Researcher: A phenylalanine, set in a loop between a glycine and a threonine, marks the site on our target, a hypoxanthine phosphoribosyltransferase from the Microgenomates group.

The target sequence: MSAERIPQDGINREILIMEEDIAKRVQELADQISVDHKGENPLFVGILKGSFIFLGDLVRKLDPDLQAEVDFMAVSSYDGTRSSRQPKIGKDLNTDIKDRHVIVVEDIVDTGYSFDTLLRILAARNPASLKTCALVSKPARREVDVPIDYLGFTIPDNWVEGYGMDTDEKNRGLPDIVFRKT

The starting design, a minibinder of 64 residues: RKDKRREATEEQLEEALKILKKYGAKSFDDVYKLLEEKFTEDGEAFIIFLEAFLGLRRQGKIPF

How do they meet?

Modeller: Every structure and binding effect here is computed, not measured. The binder's second helix lies against the target loop carrying that phenylalanine, F153. Its third helix reaches from target P156 across the L16 strand to a charged helix bearing D21, K24 and E28. Its N-terminal loop sits by target E14 and M18.

Researcher: What does E36->K do, in the binder's second helix?

Modeller: The design ranks lower than the start. Binder E36 rests against target P139, and with lysine there is no reliable model of the complex. The replacement reverses the charge and lengthens the side chain, but a contact with proline does not explain a preference for glutamate. E36 stays.

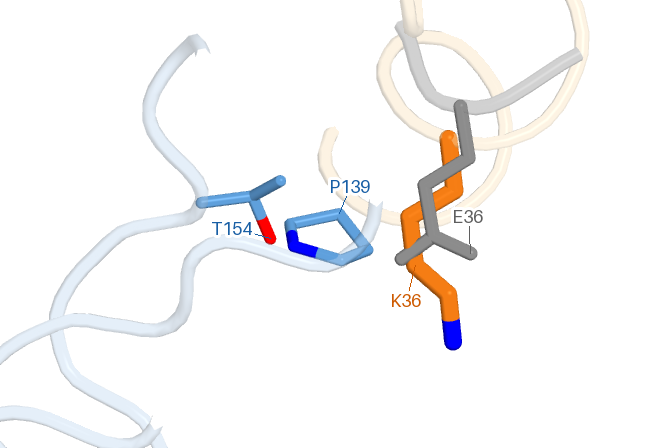
Binder E36->K near target P139 and T154, with the old side chain in gray, the new one in orange and target residues in blue. These views use one predicted model apiece and draw its polar contacts as dashes; some don't hold up in repeat predictions, and the text doesn't count them.

Researcher: And L54->V, in the third helix?

Modeller: Predicted affinity falls, so leucine is kept. Binder L54 lies against target D21, whereas the valine design cannot be placed with confidence. Valine is shorter and branches next to the backbone, so it may both fall short of the target and suit the helix less well.

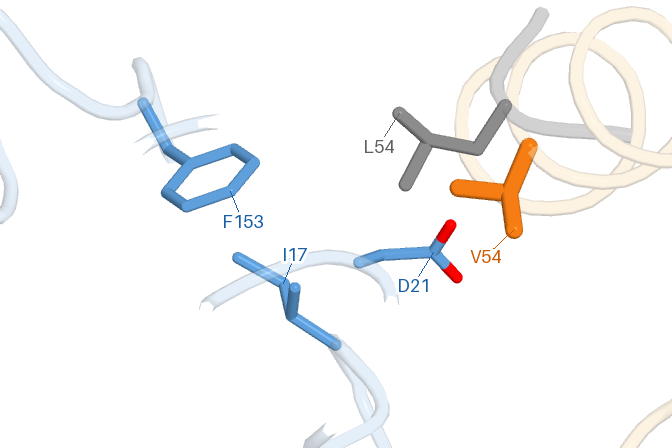
Binder L54->V with target I17, D21 and F153.

Researcher: What about F28->D, in the second helix?

Modeller: That is predicted to be damaging, and the start remains the best design so far. The ring of binder F28 leans on target R25. Aspartate might seem a natural partner for arginine, but no dependable bound arrangement emerges. The likely inference is that nonpolar contact with the arginine's long side chain matters more here than an opposite charge.

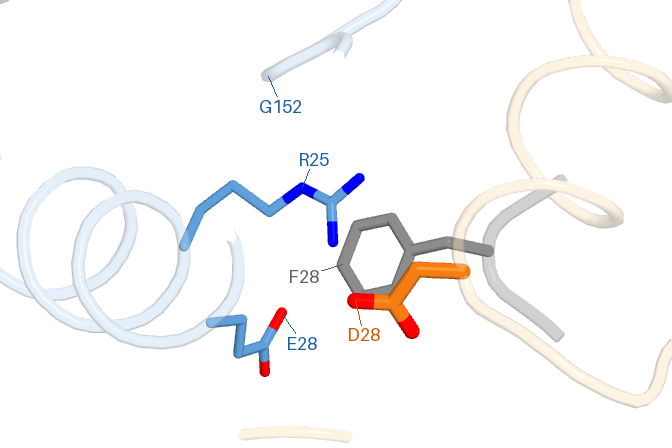
Binder F28->D with target R25, E28 and G152.

Researcher: Back in the third helix, how does L54->F fare?

Modeller: It ranks lower than the start and is set aside. Leucine's contact with target D21 gives way to an uncertain placement of the binder. Since a smaller and a larger hydrophobic residue both do worse, this position probably depends on leucine's shape as well as its nonpolar character.

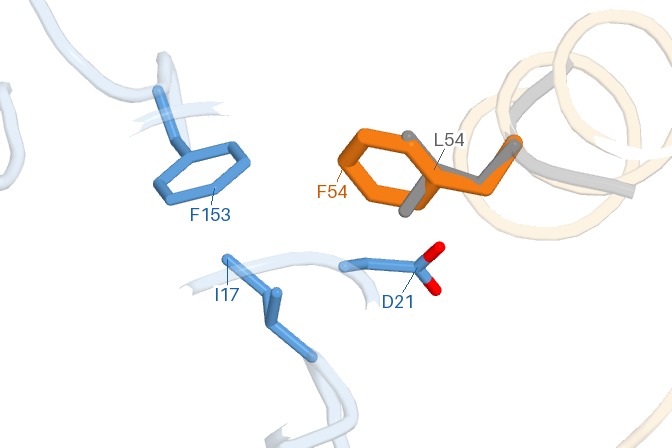
Binder L54->F with target I17, D21 and F153.

Researcher: What happens with R57->E, a turn further along?

Modeller: It is predicted to weaken binding. Binder R57 forms a salt bridge with target E28 and lies along target K24, despite their shared positive charge. Glutamate could in principle pair with the lysine, but it would give up the bridge and face another acid. The resulting complex is too uncertain to confirm that reading. Arginine stays.

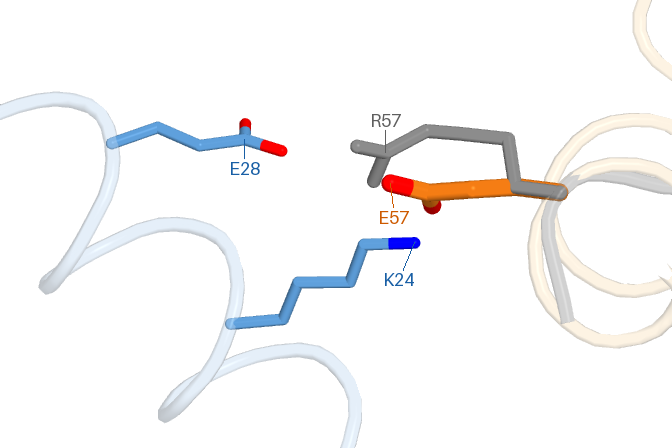
Binder R57->E, with the variant laid onto the earlier design's pose, beside target K24 and E28.

Researcher: And F46->K, near the beginning of that helix?

Modeller: It is predicted to be tolerated, ranking about level with the start, and is not carried forward. Binder F46 covers target T154, I155 and P156. Lysine touches only P156, and neighbouring binder I47 loses its own contact with that proline. Lysine's long hydrocarbon stem may partly stand in for the ring, although the contacts alone do not show why the losses cost so little.

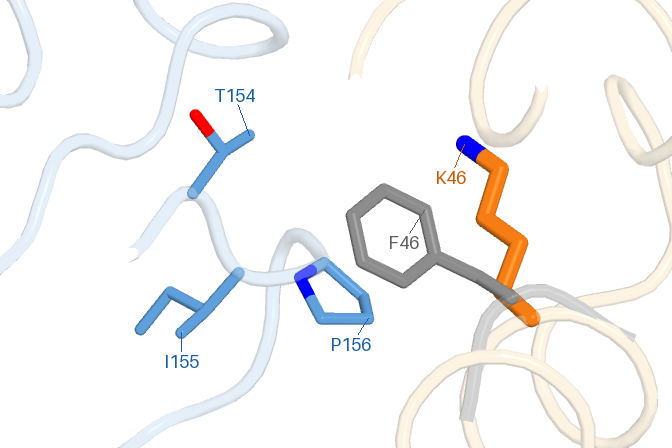
Binder F46->K with target T154, I155 and P156.

Researcher: What does E51->H do, in the middle of the third helix?

Modeller: Predicted affinity rises, making this the best design so far. Binder E51 only grazes target I15 and L16, while histidine hydrogen bonds to their backbone. A strand's exposed backbone offers polar partners, and histidine can donate a hydrogen bond as well as accept one, which may be its advantage over glutamate. Elsewhere, binder K4 gains contact with target I6, and binder I47 loses touch with target L16. H51 is carried forward.

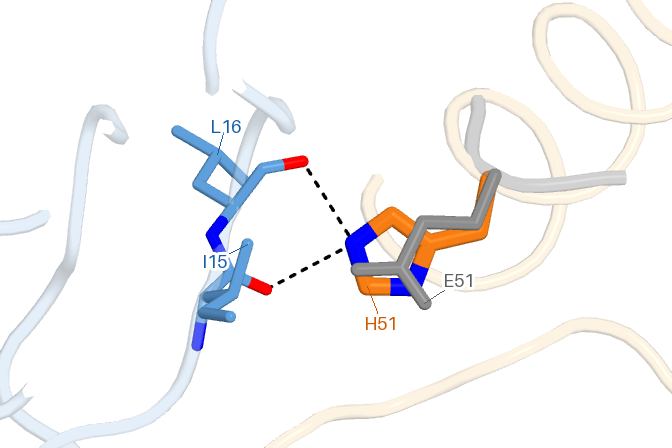
Binder E51->H with target I15 and L16.

Researcher: With H51 in place, what comes of F28->Y in the second helix?

Modeller: Predicted affinity is essentially unchanged, so phenylalanine stays. In the best design so far, binder F28 touches target R25 and F153, and tyrosine keeps only R25. The contacts of binder K4 with target I6 and binder R5 with target M18 also drop away. The ring against the arginine seems sufficient, with no evident benefit from the hydroxyl.

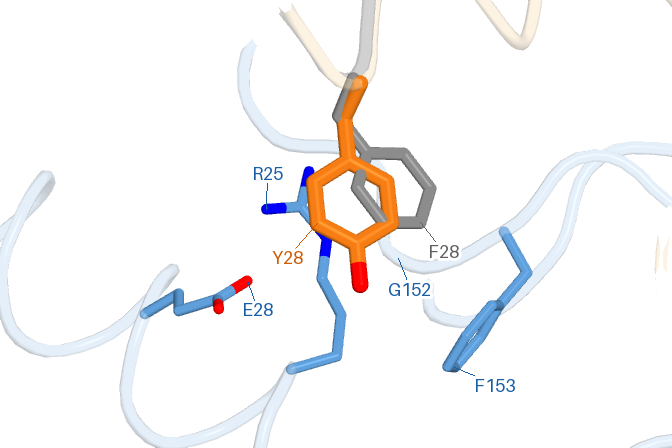
Binder F28->Y with target R25, E28, G152 and F153.

Researcher: How about F46->T, in the third helix?

Modeller: It ranks far lower than the best design so far and is dropped. Threonine keeps the ring's contact with target P156 but loses T154 and I155, while binder I47 regains target L16. Lysine shows the same losses at this position and is tolerated, albeit in a design without H51, so those losses cannot be the whole explanation. Threonine's short, branched side chain may cover less surface or unsettle the helix.

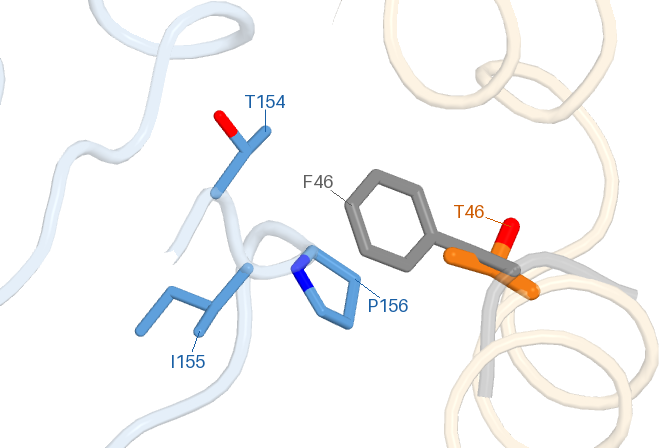
Binder F46->T with target T154, I155 and P156.

Researcher: And R57->M, at the other end of that helix?

Modeller: Predicted affinity falls sharply, and arginine is retained. The methionine design has no trustworthy bound pose. Methionine could lie along target K24 without repelling it, but cannot form arginine's salt bridge to target E28. Taken with the glutamate result, this suggests that the bridge outweighs the cost of a nearby like charge.

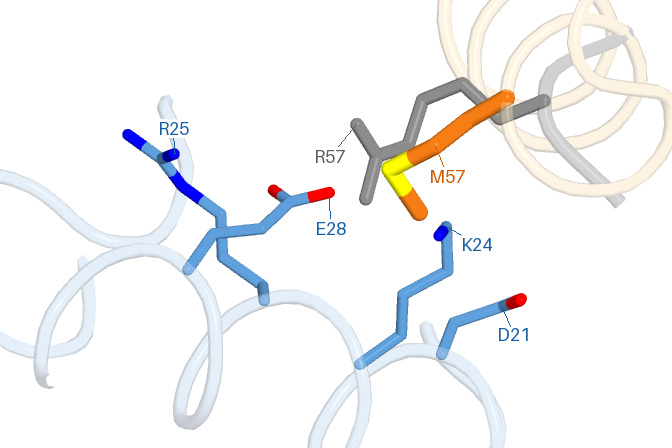
Binder R57->M with target D21, K24, R25 and E28.

Researcher: What about D3->F, in the binder's N-terminal loop?

Modeller: That is predicted to be advantageous, and F3 joins H51 in the best design so far. Binder D3 has no lasting contact with the target, whereas phenylalanine settles against target R13, I15, L174 and V178. These offer a largely nonpolar patch, counting the arginine's stem, which plausibly suits a ring much better than a small acid. The design gains even though binder K4 loses its contact with target I6.

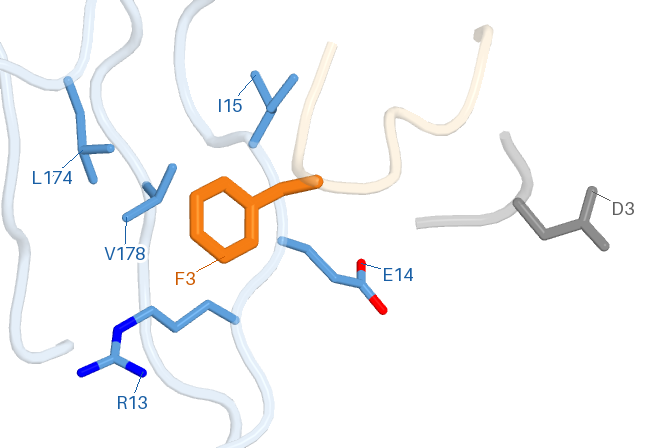
Binder D3->F, with the old binder laid onto the new pose, beside target R13, E14, I15, L174 and V178.

Researcher: What does Y32->N do, in the second helix?

Modeller: It is predicted to strengthen binding greatly. Before the replacement, binder Y32 rests on target L151 and T154. Asparagine keeps those contacts, adds F153, and hydrogen bonds to the target backbone at G152 and T154. It also bonds to the T154 side chain, and its own backbone bonds to that threonine too. A compact amide, both donor and acceptor, seems to fit this loop more closely than a bulky ring.

Elsewhere, binder D29 gains a salt bridge with target R25, and binder T40 meets target P139, so some of the benefit may be indirect. The best design so far now carries F3, N32 and H51.

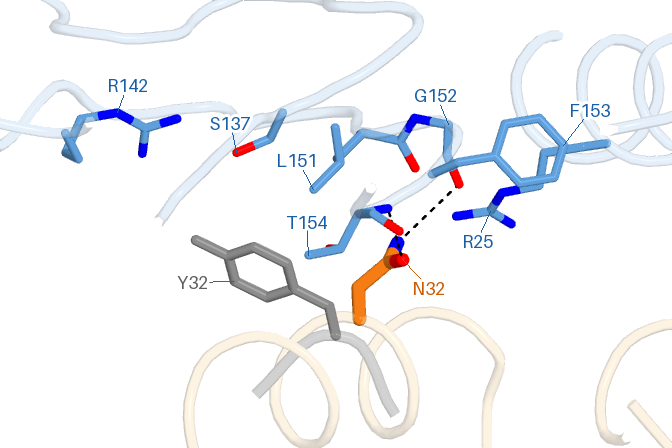
Binder Y32->N with target R25, S137, R142, L151, G152, F153 and T154.

Researcher: And L56->A, in the third helix?

Modeller: It ranks about the same, so leucine remains. Neither side chain makes sustained contact with the target, which fits the lack of effect. Binder H51 recovers a hydrogen bond to the backbone of target I15, one that comes and goes between designs, while binder R58 loses contact with target M18.

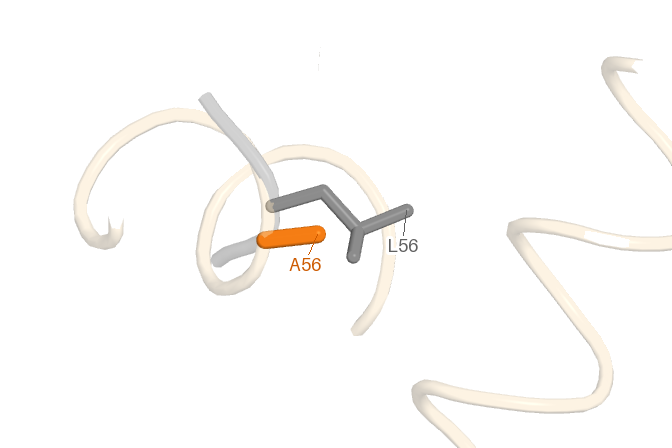
Binder L56->A, with no target residue close enough to be drawn.

Researcher: How does R58->N fare, in the same helix?

Modeller: It is predicted to be tolerated, with no gain, and is not kept. Binder R58 lies against target M18 and D21 and forms a salt bridge with the latter. Asparagine makes a hydrogen bond to D21 instead, so a neutral polar partner appears to be enough for that aspartate.

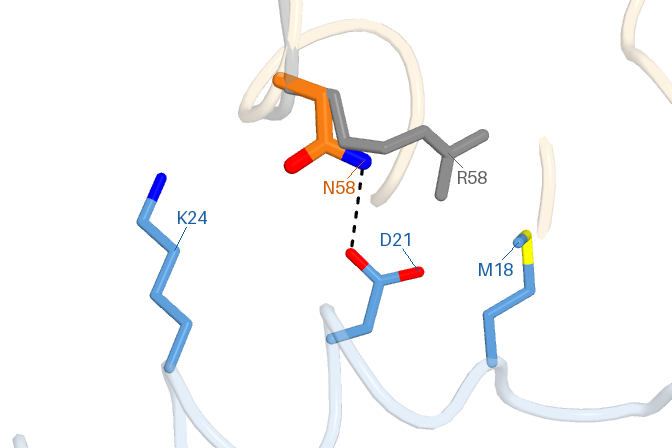
Binder R58->N with target M18, D21 and K24.

Researcher: What about F28->V, in the second helix?

Modeller: Predicted affinity holds about steady, and F28 stays. Valine keeps the contact with target R25 but loses F153, which binder L54 now touches. Binder N32 loses a hydrogen bond to target T154, binder T40 leaves target P139, and binder K2 comes near the like charge of target R5. With tyrosine and valine tolerated and aspartate damaging, the position seems to need nonpolar surface, though not necessarily a ring.

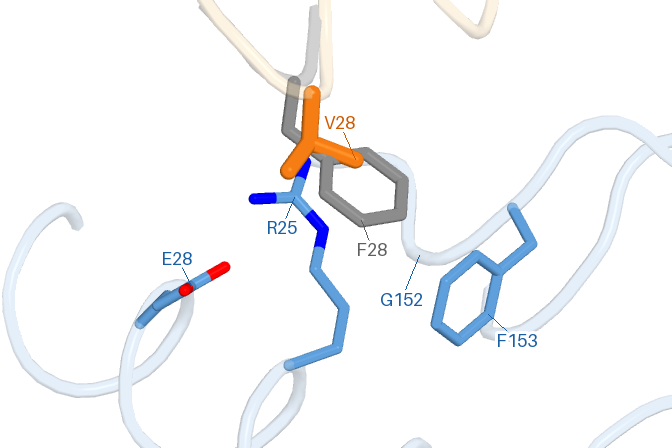
Binder F28->V with target R25, E28, G152 and F153.

Researcher: Which design is best overall?

Modeller: The one carrying D3->F/Y32->N/E51->H. It ranks far higher than the start, and its interface is predicted with confidence.

Its sequence: RKFKRREATEEQLEEALKILKKYGAKSFDDVNKLLEEKFTEDGEAFIIFLHAFLGLRRQGKIPF

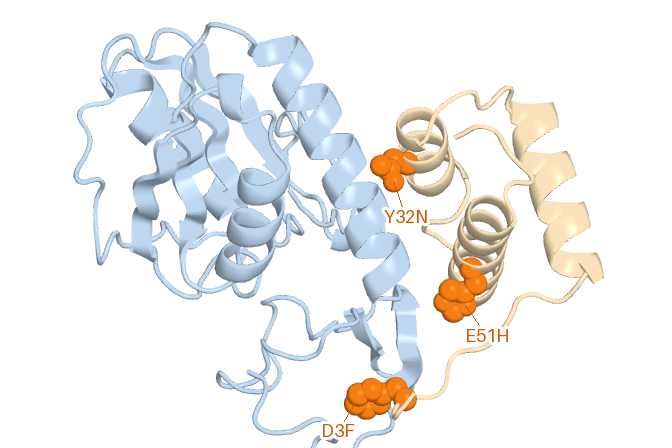
The whole final complex, with the target in pale blue, the binder in pale orange and the side chains of D3->F/Y32->N/E51->H as orange spheres.

Researcher: So what does this target want from a binder?

Modeller: The predictions favor hydrogen bonds to its exposed backbone and hydrophobic cover for its nonpolar patches. That means a compact amide at binder position 32 for the target loop from G152 to T154, histidine at 51 for the target's L16 strand, and phenylalanine at 3 for the patch around target L174 and V178. They also favor keeping binder R57 opposite target E28, binder L54 against target D21, and binder E36 by target P139.

Other binder positions allow more choice: phenylalanine, tyrosine or valine at 28, phenylalanine or the long lysine at 46, leucine or alanine at 56, and arginine or asparagine at 58. The predictions argue against aspartate at 28, lysine at 36, valine or phenylalanine at 54 and glutamate at 57, and most strongly against threonine at 46 and methionine at 57.